Client: The target is a PAS domain S-box protein from Saccharopolyspora.

Target sequence: MNDFDDRSAVVIADPSGTIQHFNADAELLFGHPAGEAVGASLDLIVPPDFQQAHWAGYYRAMDAAHADLDGTPLHLPVTCRDGQIRVFPGVFSVLRDPYGHALGAVATYAPARDDAEPFTPVATEPAPAQRVGPGAG

Starting antibody Fv, numbered sequentially along each chain: VH: QVQLVQSGAEVKKPGASVKVSCKASGYTFTNYFMHWVRQAPGQGLEWMGYIAPFFGHTKYNEKFKGKATMTSDTSASTAYMELSSLRSDDTAVYYCARLPGWFSVYISYWGQGTTVTVSS VL: DIVMTQSPSTLSASVGDRVTITCKASQSVSKFLAWYQQKPGKAPKLLISDASKLQSGVPSRFSGSGSGTEFTLTISSLQPDDFATYFCQQDFETPATFGQGTKLEIK

The predicted pose of the binder on its target:
Amino acid sequence: MNDFDDRSAVVIADPSGTIQHFNADAELLFGHPAGEAVGASLDLIVPPDFQQAHWAGYYRAMDAAHADLDGTPLHLPVTCRDGQIRVFPGVFSVLRDPYGHALGAVATYAPARDDAEPFTPVATEPAPAQRVGPGAG
Amino acid sequence: QVQLVQSGAEVKKPGASVKVSCKASGYTFTNYFMHWVRQAPGQGLEWMGYIAPFFGHTKYNEKFKGKATMTSDTSASTAYMELSSLRSDDTAVYYCARLPGWFSVYISYWGQGTTVTVSS
Amino acid sequence: DIVMTQSPSTLSASVGDRVTITCKASQSVSKFLAWYQQKPGKAPKLLISDASKLQSGVPSRFSGSGSGTEFTLTISSLQPDDFATYFCQQDFETPATFGQGTKLEIK
Repeated sequence: MNDFDDRSAVVIADPSGTIQHFNADAELLFGHPAGEAVGASLDLIVPPDFQQAHWAGYYRAMDAAHADLDGTPLHLPVTCRDGQIRVFPGVFSVLRDPYGHALGAVATYAPARDDAEPFTPVATEPAPAQRVGPGAG
Repeated sequence: QVQLVQSGAEVKKPGASVKVSCKASGYTFTNYFMHWVRQAPGQGLEWMGYIAPFFGHTKYNEKFKGKATMTSDTSASTAYMELSSLRSDDTAVYYCARLPGWFSVYISYWGQGTTVTVSS
Repeated sequence: DIVMTQSPSTLSASVGDRVTITCKASQSVSKFLAWYQQKPGKAPKLLISDASKLQSGVPSRFSGSGSGTEFTLTISSLQPDDFATYFCQQDFETPATFGQGTKLEIK
């Protein structure tokens, strides 16, 4: 019945993107000690090449208390403590209070598969994004 | 300069399939969602779905599940959309596009469109 | 699916006129609404994102407003280049849906 692995890395962030929870499996998979991760920005684990796009989507999701990718299995890249970017299967969800306001988000990650494609950032950078926050484009 | 260049026009018989390509240049292909949008003659725009190469994720408008298949070749910076079991009402211009929204901030870029004509 | 309804379907106007095109959503899309211009035989061009954010290179005579379920595109003083079809699009959730279009014609 429950022979599925329940060892999932769990990262919880508040609406500002500050890490509030970082479990033991996250420490194991990513190498960041929880004592250093809690209180840090999600930039700790989001690869630099994706930070602009991540924040645009994150703040948009917090403002709307809604994310279309909620619960969708994805390949999620993580900046690990050794400086390597590794890709893990994962999902994220928006957390809401009983009144529908966003409390933040949770992401869960499984161990990388043996056949996972390595993350290879391309050198060409997009045009700088405008700041995307509450009330901004 | 960002460009999306699509394959040329296609004429097909009902029951055939067609694969439209969209080659991207001027940006990091894998970092952005690639959308497909169709426009039937004299009609408005209809979102078909997207592929997110980096995230390993593809989402289809339910109307096109089983009809459309979206793939990519990241080494060639090229997205593909295949339409199967073509019918005359699949006649349309098909666009690839980067649209505003998820992991895309305020910019859109569109391919020139590929006309697919299905006639018996 | 979120239905986007534009009005009017066709609008006749003269150079120099102020025109307003309205887009209504069947449910709230917050501010996540875009406006596009399309000329015959061409791909759509993004004018405005997030209801009111004017895109680079788009003339300042274009403006957008609204949130929730009602949005407007305004052209303050029509120029000859502005005669085209205009579409709204919600990007709040998939399927991303477009309005049926408003054809802006010279009077």

Consultant: All structures and outcomes here come from comparing computed predictions, not from measurements.

Client: How would a variant carrying heavy-chain Phe103Tyr and light-chain Phe92Val fare against the starting design?

Consultant: Likely far worse. Heavy-chain Phe103, in CDR-H3, rests against the target's Ala53, His54 and Leu69, while light-chain Phe92, in CDR-L3, meets target His66. The variant has no reliable pose, so its contacts are unknown. Burying a hydroxyl may be costly, or valine may be too short. The starting sequence remains the working design.

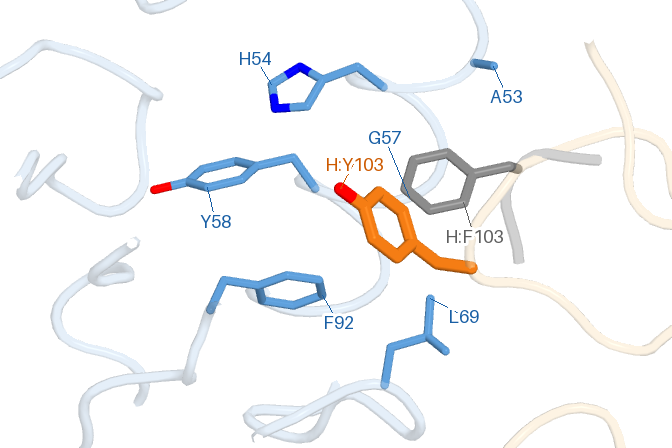
Heavy-chain Phe103Tyr laid onto the earlier pose, with the old side chain gray, the new one orange and target residues, including Ala53, His54 and Leu69, blue. Each close-up shows one of several predicted models, with close polar atoms joined by dashes; the description keeps to bonds found in a majority of the models.

Client: Are heavy-chain Gly101Ser and light-chain Thr94Tyr expected to increase affinity?

Consultant: No, a large decrease is expected. Light-chain Thr94 hydrogen-bonds to target Asp68 through both backbone and side chain, an arrangement that bulky tyrosine probably cannot reproduce. Heavy-chain Gly101 only grazes target Arg60, though glycine may matter for loop shape. No dependable pose emerges to test either idea.

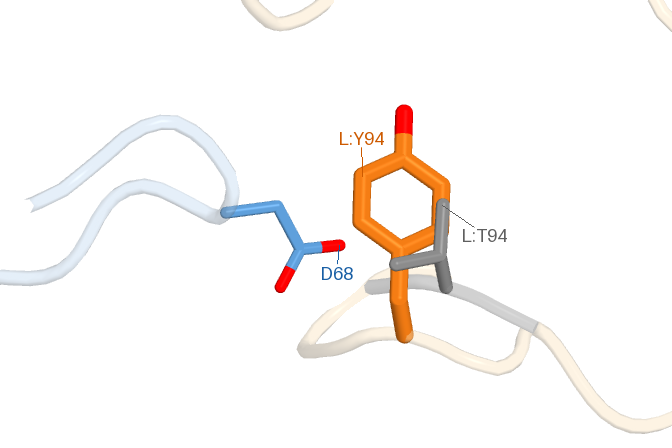
Light-chain Thr94Tyr beside target Asp68.

Client: My colleague wonders whether heavy-chain Phe103Leu with light-chain Phe92Leu weakens or strengthens binding. Your opinion?

Consultant: It is predicted to strengthen it, so this becomes the working design. The binder shifts, and heavy-chain residue 103 trades the target's Ala53, His54 and Leu69 for Phe50. Light-chain Leu92 keeps the contact with target His66 and adds a backbone hydrogen bond to it. That bond may help, but neither substitution can take the credit alone.

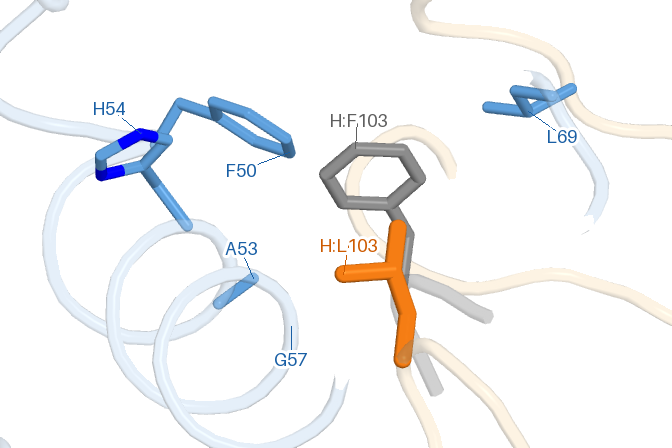
Heavy-chain Phe103Leu among target Phe50, Ala53, His54 and Leu69.

Client: If a variant with heavy-chain Asn31Ala and Leu103Phe were built, would it beat the working design?

Consultant: Most likely, and by a wide margin, so both substitutions carry forward. In CDR-H1, Ala31 gives up asparagine's hydrogen bond to the target's Asp49 backbone but still touches target Phe50. The restored Phe103 now lies against the target's Gly57, Ala67, Leu69 and Phe92, a nonpolar patch that plausibly suits a large ring. Heavy-chain Trp102 gains a backbone hydrogen bond with target Ala53, although heavy-chain Phe55 leaves the target's Leu69, Leu74 and Leu76.

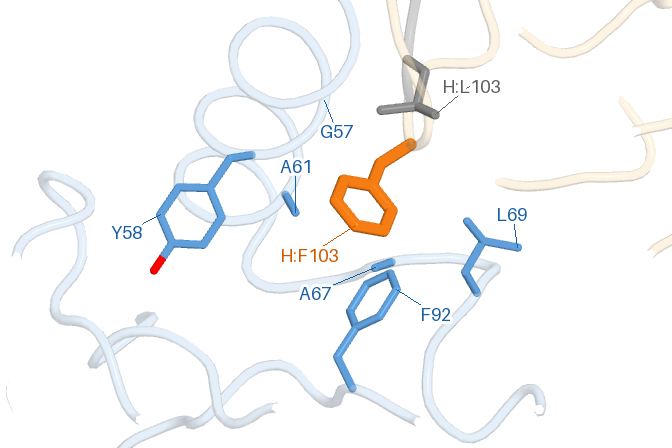
Heavy-chain Leu103Phe near target Gly57, Ala67, Leu69 and Phe92, with the old binder laid onto the new pose.

Client: Give me a call on heavy-chain Ala31Asn with light-chain Glu93Asp: keep, cut or indifferent?

Consultant: Cut; predicted binding worsens sharply. Heavy-chain Asn31 regains its bond to target Asp49, but the pose moves and heavy-chain Phe103 loses target Ala67. Light-chain Glu93 only skims the target's His66 and Asp68; aspartate bonds to the histidine but sits close to Asp68. Charge repulsion, the shift or both may outweigh the added bonds.

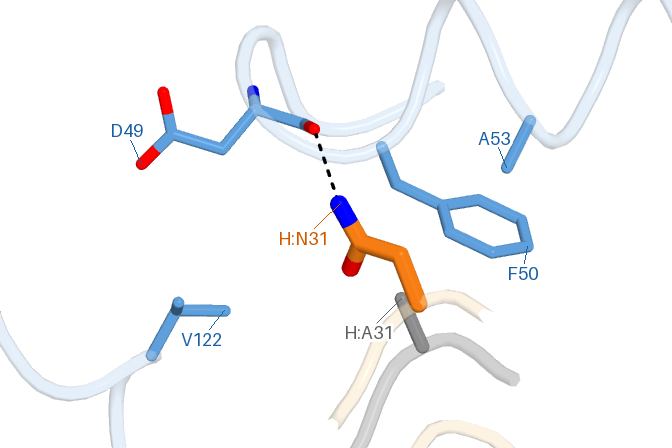
Heavy-chain Ala31Asn beside target Asp49 and Phe50.

Client: Do heavy-chain Phe54Leu and His57Tyr bring about stronger binding?

Consultant: No, modelled binding weakens. Both lie in CDR-H2. Phe54 touches the target's Phe50, Pro77, Val87 and Phe119, whereas leucine reaches only Phe50 and Pro77. Tyr57 keeps histidine's contacts with target Thr72 and Leu74 and adds Leu69, which may not repay the lost hydrophobic coverage.

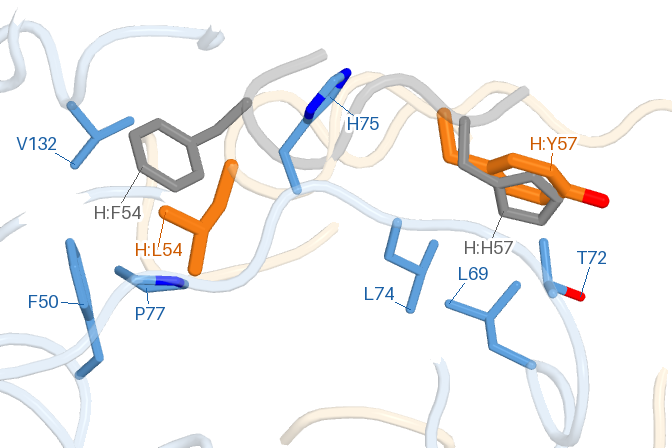
Heavy-chain Phe54Leu and His57Tyr with target Phe50, Leu69, Thr72, Leu74 and Pro77.

Client: Were the binder to carry heavy-chain Trp102Tyr and light-chain Asp91Trp, how would it fare?

Consultant: Likely far worse than the working design. Heavy-chain Trp102 lies across the target's Phe50, Ala53 and His54, and light-chain Asp91 forms a salt bridge with target Arg60. The variant cannot be placed with confidence, but tyrosine offers less surface and tryptophan has no charge to pair with arginine, so either could contribute.

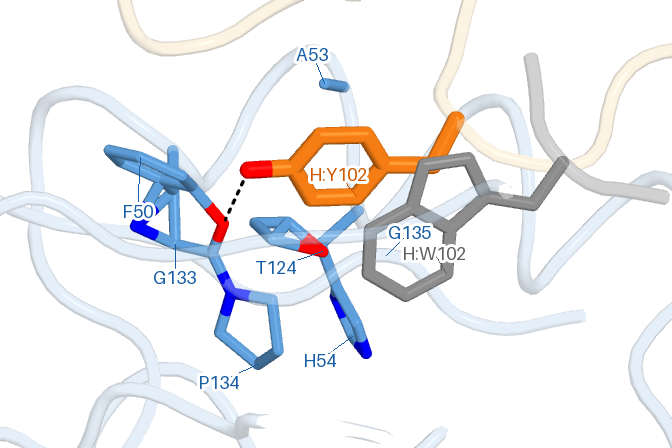
Heavy-chain Trp102Tyr near target Phe50, Ala53 and His54.

Client: Should I expect higher affinity from light-chain Phe32Leu and Asp50Glu?

Consultant: No, a decrease is expected. In CDR-L1, Phe32 covers the target's Arg60, Asp63 and Ala64; leucine retains only Ala64. In CDR-L2, Asp50 pairs with target Arg60, while the longer glutamate ends up near target Asp63, where it is probably repelled. Light-chain Lys31 also loses its salt bridge to that aspartate.

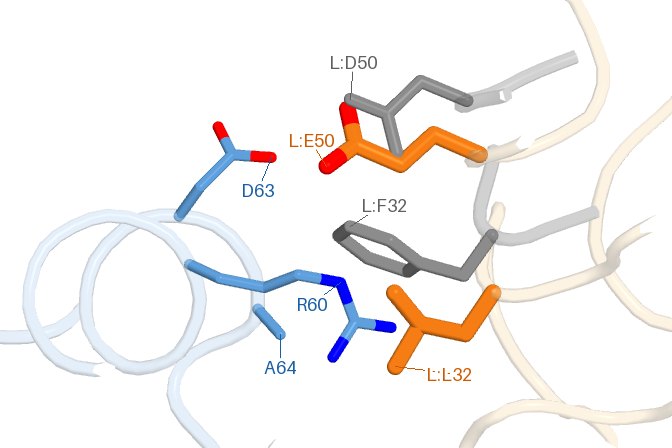
Light-chain Phe32Leu and Asp50Glu with target Arg60, Asp63 and Ala64.

Client: My colleague also asks about heavy-chain Ser104Asp with Tyr106Arg. Is binding poorer, stronger or comparable?

Consultant: Poorer, according to the prediction. Ser104 only brushes target Ala56 and Arg60, and neither Tyr106 nor the replacements hold a steady contact, so direct contacts explain little. The effect may run through the shape of CDR-H3, since the pose changes and heavy-chain Trp102 loses its backbone bond to target Ala53.

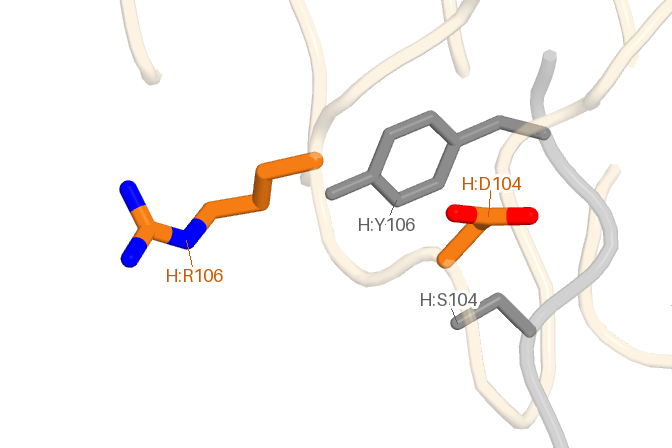
Heavy-chain Ser104Asp and Tyr106Arg, with the old binder laid onto the new pose and no target residue close enough to draw.

Client: Assuming heavy-chain Phe33Val and Phe54Tyr were built in, would that beat the working design?

Consultant: Probably not; it would fall far short. Heavy-chain residue 33 touches target Leu69 either way. Tyr54, however, leaves phenylalanine's hydrophobic patch for the target's His75 and Pro89 as the binder repositions. The patch may not accommodate a hydroxyl, though the smaller valine could also drive the move.

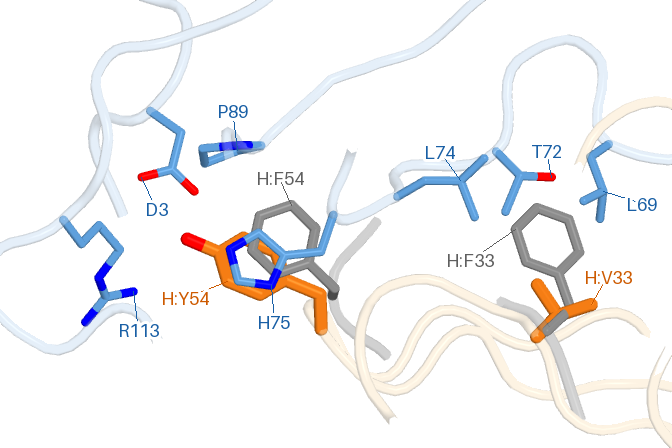
Heavy-chain Phe54Tyr and Phe33Val near target Leu69, His75 and Pro89, with the old binder laid onto the new pose.

Client: Keep, cut or indifferent on heavy-chain Ala31Asn with light-chain Phe32Tyr?

Consultant: Cut; computed binding is much weaker. Light-chain Tyr32 stays against the target's Arg60 and Ala64 and hydrogen-bonds to its Asp63, while heavy-chain Asn31 again bonds to target Asp49. As with the previous return to asparagine, the pose shifts, heavy-chain Thr28 loses target Asp49 and heavy-chain Phe103 loses target Ala67. That repetition casts suspicion on asparagine without isolating it.

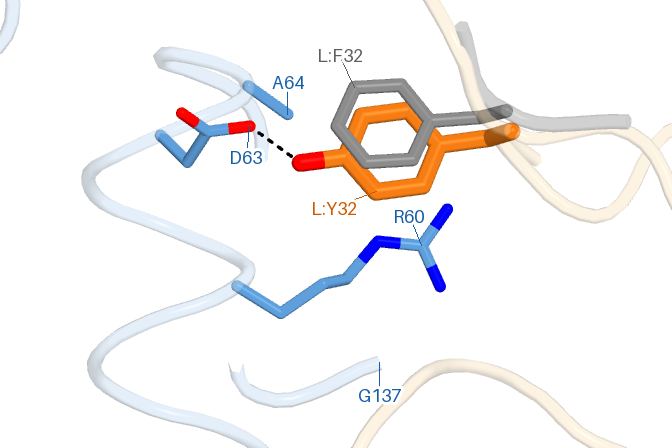
Light-chain Phe32Tyr near target Arg60, Asp63 and Ala64, with the old binder laid onto the new pose.

Client: Does stronger binding result from heavy-chain Tyr32Ile and Ser104Asp?

Consultant: No, it is predicted to weaken greatly. Heavy-chain Tyr32 leans on target Ala53, which isoleucine scarcely reaches, and Asp104 lacks even serine's faint contacts. The binder moves and heavy-chain Trp102 loses its backbone bond, as in the other Ser104Asp variant, suggesting that aspartate unsettles the loop.

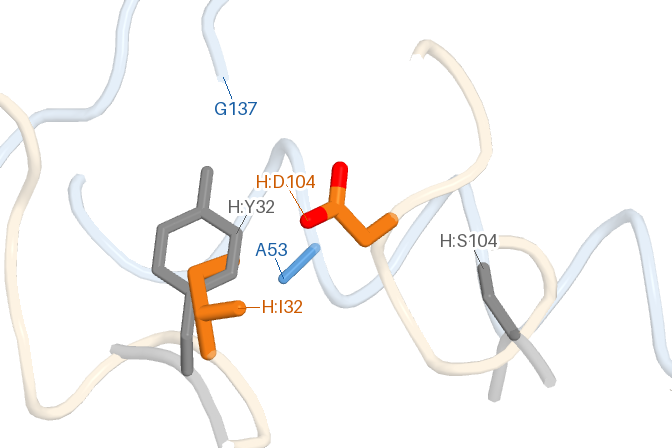
Heavy-chain Tyr32Ile and Ser104Asp with target Ala53, the old binder laid onto the new pose.

Client: How would heavy-chain Phe55Met with light-chain Phe32Gln compare with the working design?

Consultant: Likely much worse. Heavy-chain Phe55 contacts target Phe50 and bonds backbone to backbone with target His75, while light-chain Phe32 covers the target helix around Arg60. Flexible methionine and polar glutamine may be poor substitutes for flat rings, but there is no trustworthy pose to show it.

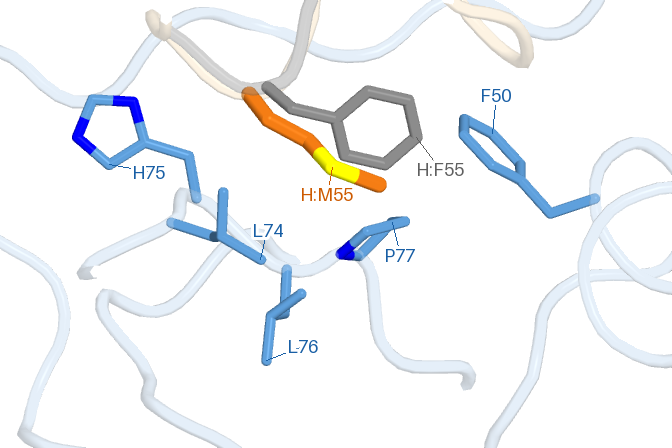
Heavy-chain Phe55Met among target Phe50, Leu74, His75 and Leu76.

Client: Is affinity expected to rise with heavy-chain Trp102Asn and light-chain Asp50Trp?

Consultant: No, a steep fall is expected. In an altered pose, heavy-chain Asn102 loses tryptophan's packing and backbone bond, merely grazing the target's Gly57, Arg60 and Asp68. Light-chain Trp50 forfeits the salt bridge to target Arg60 and finds no stable partner. Both losses plausibly matter.

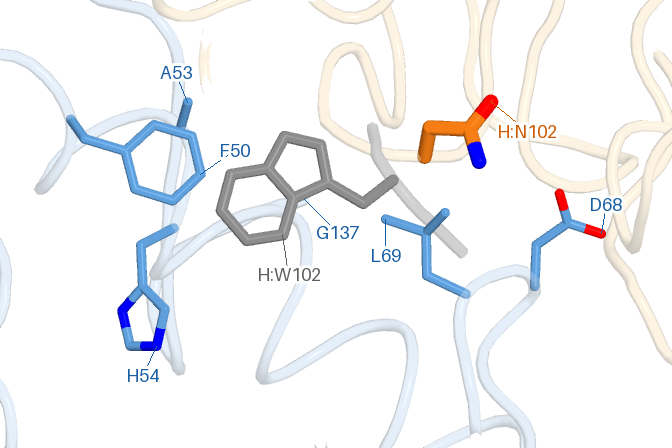
Heavy-chain Trp102Asn with target Phe50, Ala53, His54 and Asp68.

Client: Which design comes out best overall?

Consultant: The one with heavy-chain Asn31Ala and light-chain Phe92Leu, with heavy-chain Phe103 restored. It is predicted to bind far better than the start, and its interface is modelled with confidence.

Final sequence: VH: QVQLVQSGAEVKKPGASVKVSCKASGYTFTAYFMHWVRQAPGQGLEWMGYIAPFFGHTKYNEKFKGKATMTSDTSASTAYMELSSLRSDDTAVYYCARLPGWFSVYISYWGQGTTVTVSS VL: DIVMTQSPSTLSASVGDRVTITCKASQSVSKFLAWYQQKPGKAPKLLISDASKLQSGVPSRFSGSGSGTEFTLTISSLQPDDFATYFCQQDLETPATFGQGTKLEIK

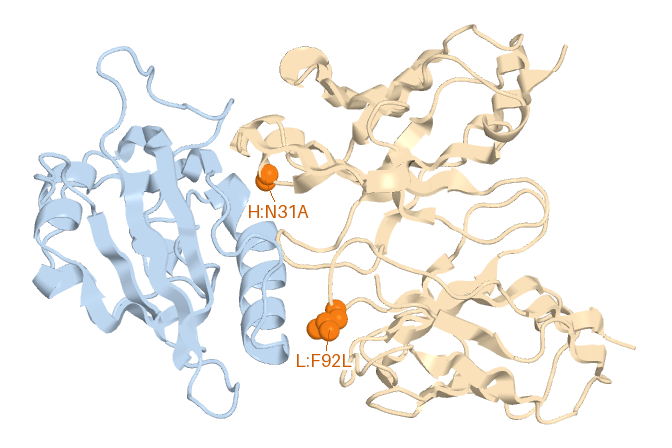
The final complex, with the target pale blue, the binder pale orange and side chains that differ from the start as orange spheres.

Client: What does this target want from a binder?

Consultant: The predictions favor aromatic heavy-chain residues on its nonpolar surfaces: Phe54 and Phe55 around target Phe50, Trp102 along target Ala53 and His54, and Phe103 against target Leu69 and Phe92, although leucine at 103 appears in one improved variant. They also favor a small alanine at heavy-chain 31 together with leucine at light-chain 92.

The target's charged residues appear to want closely fitted partners: light-chain Asp50 and Asp91 for its Arg60, with light-chain Phe32 alongside; light-chain Lys31 for its Asp63; and heavy-chain Lys59 and light-chain Thr94 for its Asp68.

The predictions discourage new acidic groups near target Asp63 or Asp68, aspartate at heavy-chain 104, and tyrosine in place of the interface phenylalanines where it is tried. Extra hydrogen bonds do not reliably help when packing is lost. Because the substitutions come in pairs, each preference at a single position remains an inference.